Variants of a minibinder against a Bacteroidota DUF4157 domain-containing protein

The surface that the binder covers on this DUF4157 domain-containing protein from Bacteroidota runs from the strands and loops near the start of the chain onto a neighbouring group of helices. It is rich in aromatic and aliphatic side chains, with polar and charged residues among them. All structures and binding effects described here come from computation, and none has been measured in a laboratory.

Target sequence: MILVCKFLLKNTKITAITLFPFILLRKKEFKRDVVLLNHEKIHLRQQLELLVVPFYILYLAEFGIRYLKLRNSHKAYRAISFEREAYAEEANFTYLKHRKFWSFIKYW

The binder is a helical protein of 69 residues with this starting sequence: SIIDALMKLANEIGLYQFASFAILLMLLKKMKEKGKSVAEVFQELITAIETAKSFEEIDESFDKILESL

Backbone model:
Amino acid sequence: MILVCKFLLKNTKITAITLFPFILLRKKEFKRDVVLLNHEKIHLRQQLELLVVPFYILYLAEFGIRYLKLRNSHKAYRAISFEREAYAEEANFTYLKHRKFWSFIKYW
Amino acid sequence: SIIDALMKLANEIGLYQFASFAILLMLLKKMKEKGKSVAEVFQELITAIETAKSFEEIDESFDKILESL
């Protein structure tokens, strides 16, 4: 479910976050950004299949591993398998229709 | 706090799922402090969705429920 949540995000640069079962947007104007929404919907699937908390554990662990190799926080972020899947498929609006379980592994 | 540090880091380098984890931990902590279960808060959210007449009312109710924690 897509919600605008000003309370949590108003003092941040963050445009959207995924907190299963919700997608939280900083501003209502982002409801019209279909690429942004698809990106976050991919994260909804990742969180669901990994039972939410294990998703965060793996996300942080992979970030740490990528950071140790790349020594750059932004490059490490972009190298995380979950983010690589989301960025690669965010403009593919039929991707979630045929996404198989554990598809993030392909982006490892 | 740890939560504040995670949010600041996420905001500076764009680790948005890191921010969502910090927010999850903050909400769970606040629910425990108020003696509310996750189920009780989720039911409040469901009731707000069912009674809302617009998406704006849902967003406002969501913010109010979270702020009340």

Each mutant is made from the current lead, the best design up to that point, and compared with it. The starting design fills that role first. It cannot be placed reliably on the target, so its contacts are unknown.

The first mutant has glutamate in place of Ala5 in binder helix 1, isoleucine in place of Met31 in helix 2, and glutamate in place of Asp59 in helix 4. Predicted binding is essentially unchanged, and the set is not kept. The placement remains uncertain, and the individual effects cannot be separated here.

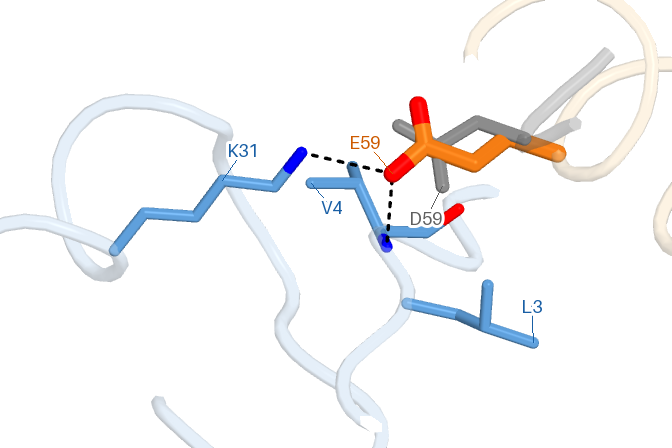
Glutamate in place of Asp59 is shown with target Leu3, Val4 and Lys31, with the old side chain gray, the new one orange and target residues blue. These views use one predicted model apiece and draw its polar contacts as dashes; the description keeps to bonds found in a majority of the models.

Isoleucine in place of Leu24 moves a side-chain branch closer to the backbone of helix 2. This mutant scores below the current lead. No contacts are available to explain why, although isoleucine generally suits a helix less well than leucine.

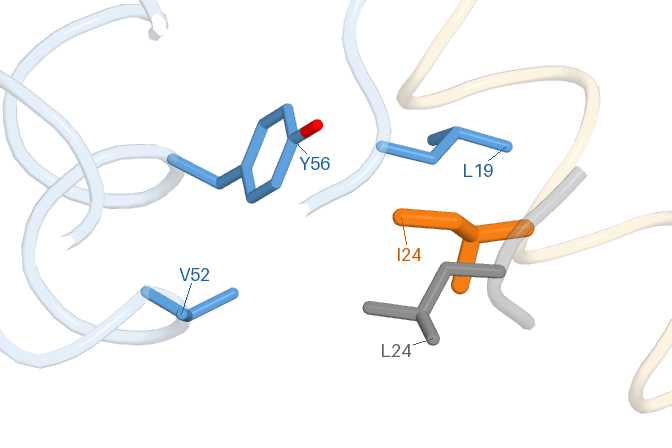
Isoleucine in place of Leu24 is shown with target Leu19, Val52 and Tyr56.

Glutamate in place of Asp59, now on its own, lengthens the side chain while keeping its negative charge. It is predicted to be tolerated, without a gain or a settled position on the target, and the current lead stays.

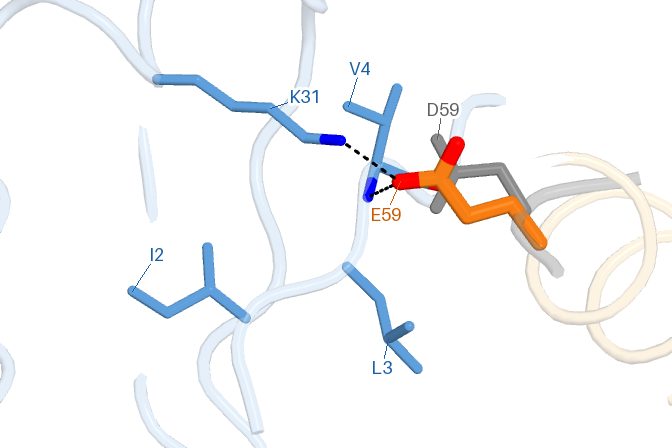
Glutamate in place of Asp59 appears with target Ile2, Leu3, Val4 and Lys31.

Tyrosine in place of Ser20 puts a large aromatic ring at a small polar position in helix 2. Predicted binding is reduced. The added bulk may be hard to accommodate, but the modelled complex is too uncertain to show this.

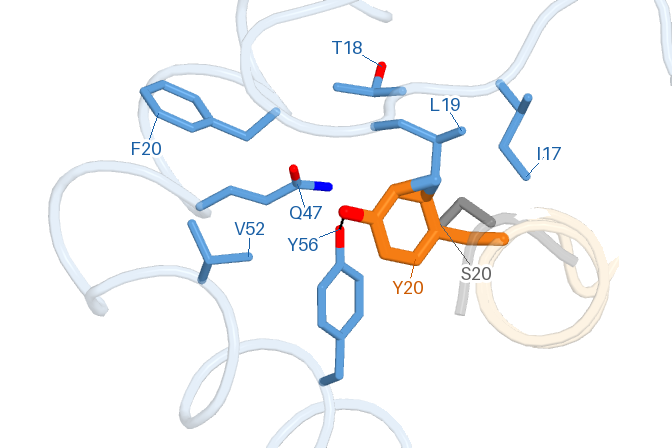
Tyrosine in place of Ser20 is drawn with target residues including Ile17, Thr18, Leu19 and Tyr56.

Valine in place of Asp63 exchanges a charge in helix 4 for a branched hydrophobic group. The replacement is predicted to be damaging. With no dependable contacts to inspect, lost polarity and valine's low helix preference are only possible causes.

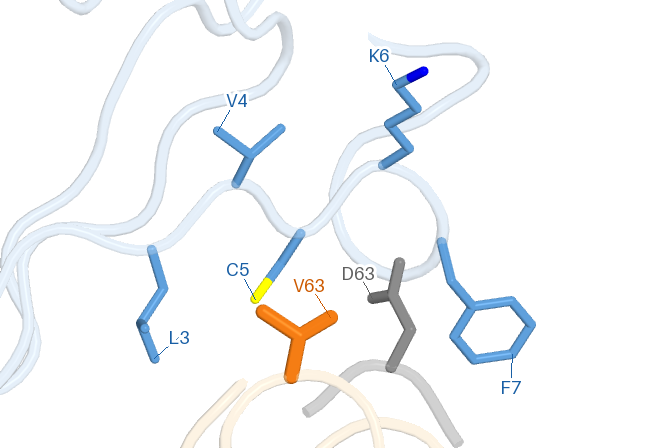
Valine in place of Asp63 is shown with the target stretch from Leu3 to Phe7.

Tryptophan in place of Phe42 enlarges an aromatic side chain in helix 3. The mutant scores about level with the current lead and is set aside. Its placement is also unresolved.

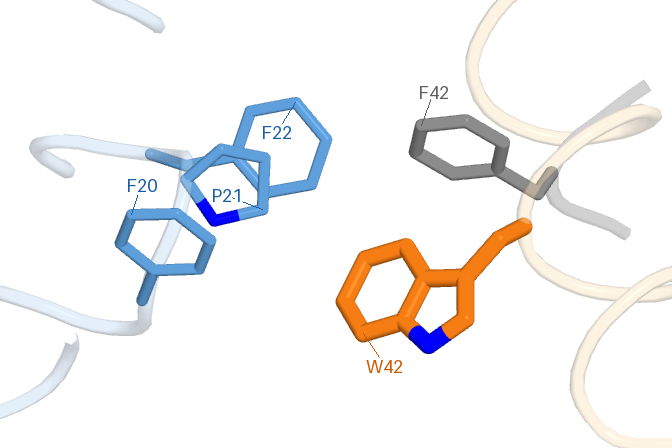
Tryptophan in place of Phe42 appears with target Phe20, Pro21 and Phe22.

Leucine in place of Ile13 alters the shape of a hydrophobic side chain in helix 1. Predicted binding stays about the same, and isoleucine is retained. This conservative exchange leaves the binder's position undefined.

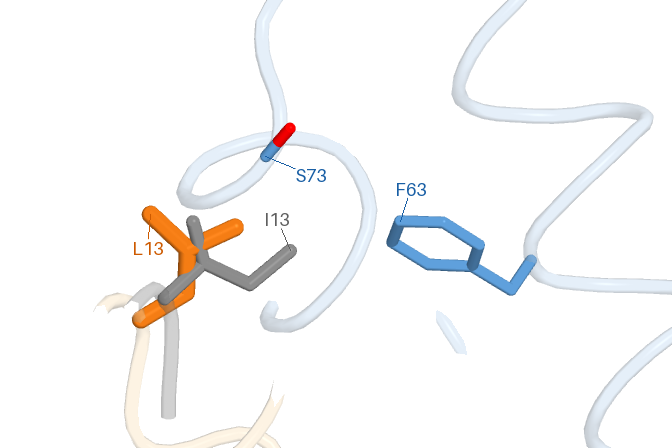
Leucine in place of Ile13 is drawn with target Phe63 and Ser73.

Glutamate in place of Asn11 adds a negative charge to helix 1. It is predicted to be tolerated but brings no clear advantage, so it is not carried forward. The model does place this mutant, with the glutamate against target Thr12 and Ile14, which shows that a defined position need not bring better predicted binding.

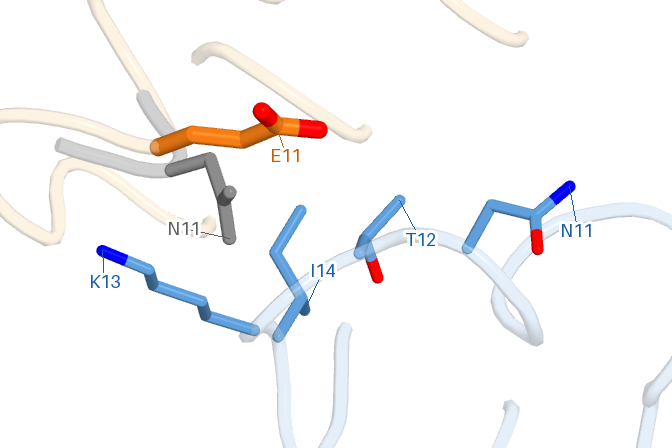
Glutamate in place of binder Asn11 is shown with the target's Asn11, Thr12, Lys13 and Ile14.

Leucine in place of Asp59 removes a charge from helix 4 while keeping a similar branched shape. The mutant scores below the current lead and has no reliable placement. Since glutamate is tolerated here, the comparison suggests that the acidic group matters more than the exact length.

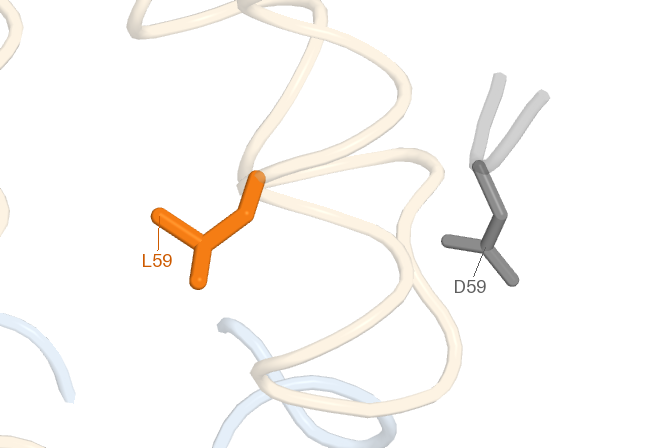
Leucine in place of Asp59 is shown with the old binder laid onto the new pose and no target residue near enough to draw.

Serine in place of Tyr16 removes a ring from the start of helix 2 but retains a hydroxyl; the tyrosine's contacts are unknown. Predicted binding is improved, and this mutant becomes the current lead. The binder takes a defined position, with Ser16 touching target Ile17 and hydrogen bonding to target Glu40. A short side chain probably lets the helix approach closely enough for this bond, where tyrosine may be too large.

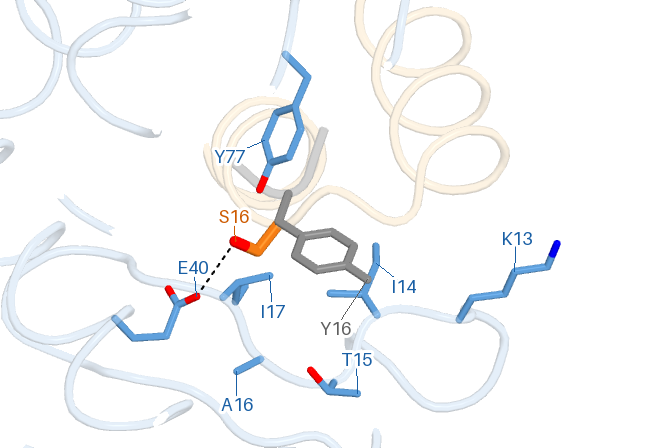
Serine in place of Tyr16 appears with target residues including Ile14, Ile17, Glu40 and Tyr77.

Serine in place of Leu15 changes the adjacent loop residue, which rests against target Tyr77. The mutant scores far above the current lead and takes over, carrying both serines. Ser15 keeps the Tyr77 contact and adds a hydrogen bond to target Tyr59. Elsewhere, binder Met7 meets target Thr12, binder Ile13 meets target Tyr77, and binder Ser20 bonds to the backbone of target Thr18. Binder Leu6 leaves target Leu60, and binder Ser16 and Ser20 leave target Ile17. The small polar residue appears to let this whole region settle differently, trading some packing for hydrogen bonds.

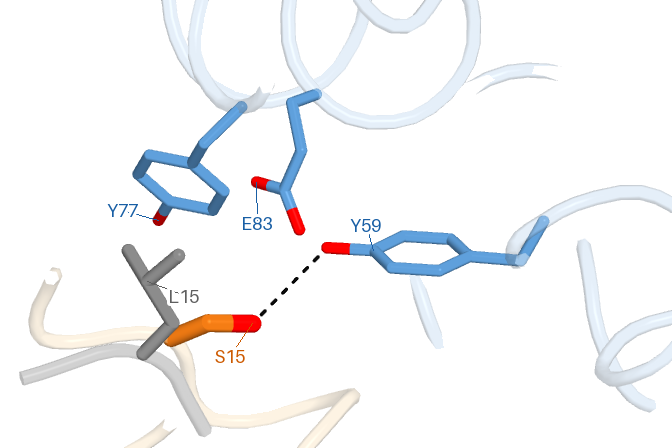
Serine in place of Leu15 is drawn with target Tyr59, Tyr77 and Glu83.

Leucine in place of Asp59 is tried again in this background, where the aspartate touches target Val4 and hydrogen bonds to its backbone. The replacement is predicted to be severely damaging. Leucine lies against target Leu3, but its side chain cannot form the bond. Binder Phe42 and Ile49 both lose target Phe22, and contacts around binder Ser16 and Ser20 rearrange. The acid therefore seems to anchor helix 4 to the target strand and help position the rest of the binder.

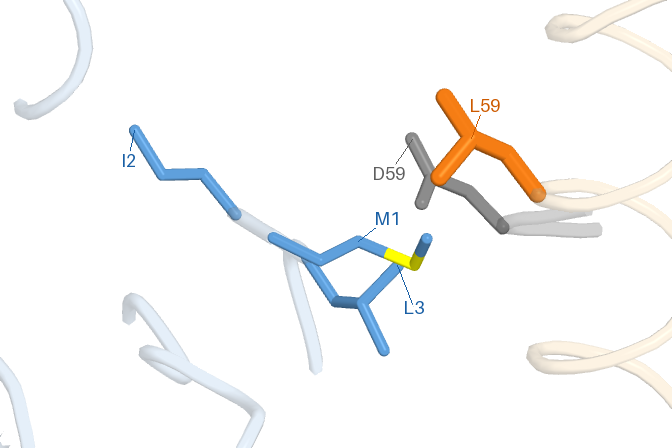
Leucine in place of Asp59 is shown with target Met1, Ile2 and Leu3, with the old binder laid onto the new pose.

Methionine in place of Ser15 puts a long, flexible side chain where serine bonds to target Tyr59 and touches target Tyr77. Predicted binding is sharply reduced. Methionine still reaches Tyr77, but the Tyr59 bond disappears, as do the bond from binder Ser20 to target Thr18 and the contact of binder Met7 with target Thr12. Binder Ser16 and Ser20 return to target Ile17. This resembles the arrangement with leucine, suggesting that both larger hydrophobic residues prevent the fit that serine allows.

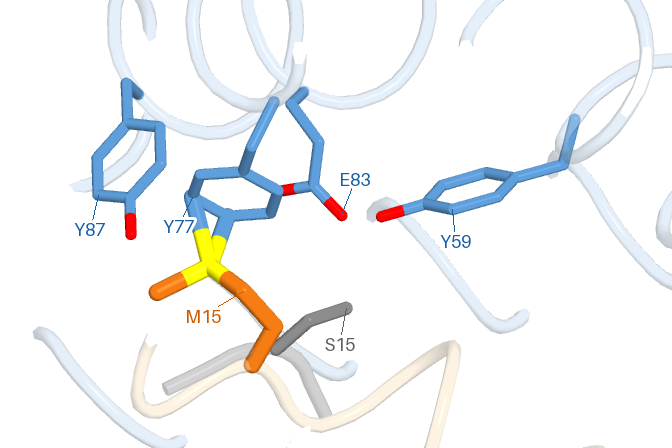
Methionine in place of Ser15 appears with target Tyr59, Tyr77, Glu83 and Tyr87.

Serine in place of Asp63 alters a helix 4 residue that touches target Cys5 and hydrogen bonds to the backbone of target Lys6 and Phe7. The replacement is predicted to be advantageous and joins the current lead. Serine gives up those interactions and simply sits against Phe7. Binder Leu66 shifts from target Leu8 to Phe7, and binder Glu56 gains a salt bridge with target Lys28. The local contacts do not readily explain the gain. A small polar residue may let the helix adjust in a way that valine, tried in the starting background, does not.

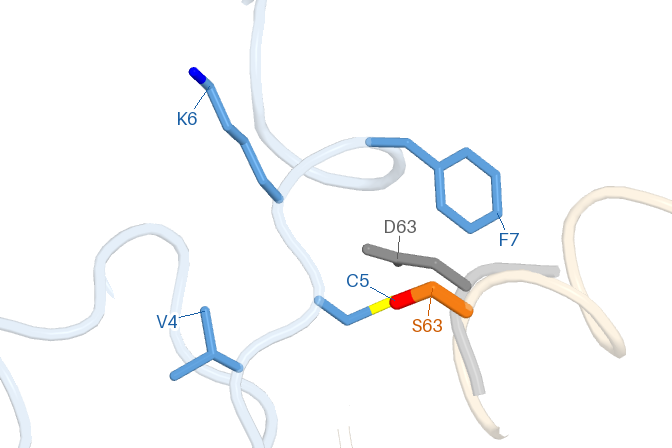
Serine in place of Asp63 is drawn with target Val4, Cys5, Lys6 and Phe7.

Another mutant combines glutamate in place of Phe55, glutamate in place of Asp59 and phenylalanine in place of Leu66, all in helix 4. In the current lead, Phe55 has no consistent partner on the target, and Leu66 touches target Phe7. Asp59 contacts target Val4, bonds to its backbone and pairs with target Lys31. The combination scores above the current lead, and all three replacements are kept.

Both glutamates lie against target Leu3 and form salt bridges with Lys31, while Glu59 preserves the Val4 interactions. Phe66 spreads across target Cys5, Phe7 and Leu8. The salt bridge from binder Glu56 to target Lys28 is lost, along with the contacts of binder Phe62 with target Leu24 and binder Ser63 with target Phe7. Added charge pairing and broader hydrophobic coverage plausibly outweigh these losses, but no single replacement can be credited.

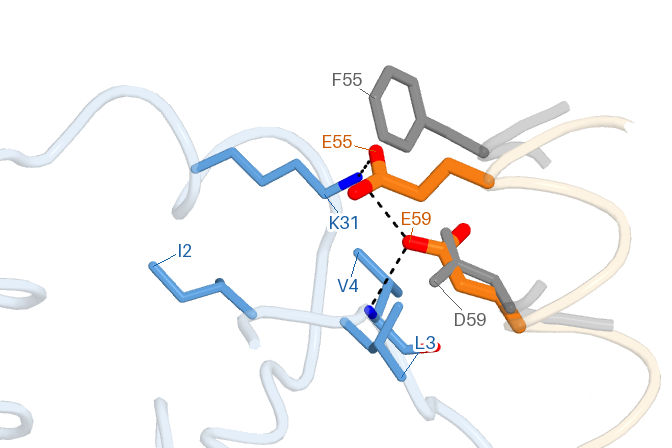
Glutamates in place of Phe55 and Asp59 are shown with target Ile2, Leu3, Val4 and Lys31.

Tryptophan in place of Phe21 enlarges a helix 2 ring that lies against target Tyr56 and Leu60. Predicted binding is reduced, so phenylalanine stays. Tryptophan keeps only the Tyr56 contact, perhaps because its larger ring cannot fit against both residues at once.

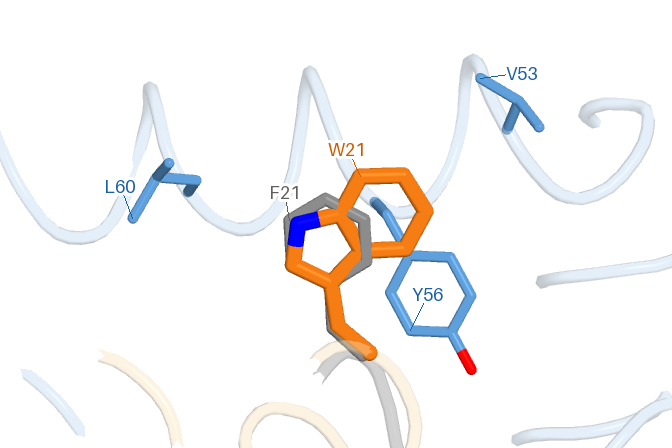
Tryptophan in place of Phe21 appears with target Val53, Tyr56 and Leu60.

The best design overall carries Ser15, Ser16, Glu55, Glu59, Ser63 and Phe66. Its predicted binding is far better than that of the starting design, and its interface is modelled with confidence.

Final sequence: SIIDALMKLANEIGSSQFASFAILLMLLKKMKEKGKSVAEVFQELITAIETAKSEEEIEESFSKIFESL

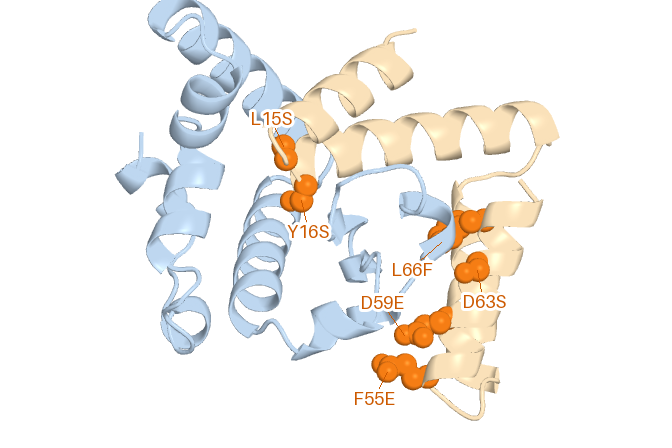
The whole final complex is shown with the target pale blue, the binder pale orange and the side chains that differ from the start as orange spheres.

Against this target, the predictions favor small polar side chains where the binder's loop enters helix 2. Ser15 and Ser16 have the clearest support, each improving predicted binding as a single replacement, and they bond to target Tyr59 and Glu40 respectively. Binder Ser20 bonds to the backbone of target Thr18, and binder Gln17, which is never varied, bonds to target Thr18, Glu40 and Gln47. Hydrophobic residues surround this polar centre: binder Ile13 meets target Tyr77, while binder Phe18, Phe21 and Leu24 together cover target Tyr56, Tyr59, Leu60 and Phe63.

Along the target's first strand, the predictions favor aspartate or glutamate at binder position 59, within reach of the target's Val4 backbone and Lys31, and serine at binder position 63. Glu55 and Phe66 are favored as a set with Glu59, and binder Phe42, Ile49 and Phe62 gather around target Phe22. The replacements to avoid, on these predictions, are large hydrophobic residues at binder position 15, tyrosine at 16 or 20, tryptophan at 21, isoleucine at 24, valine at 63, and leucine in place of the acid at 59.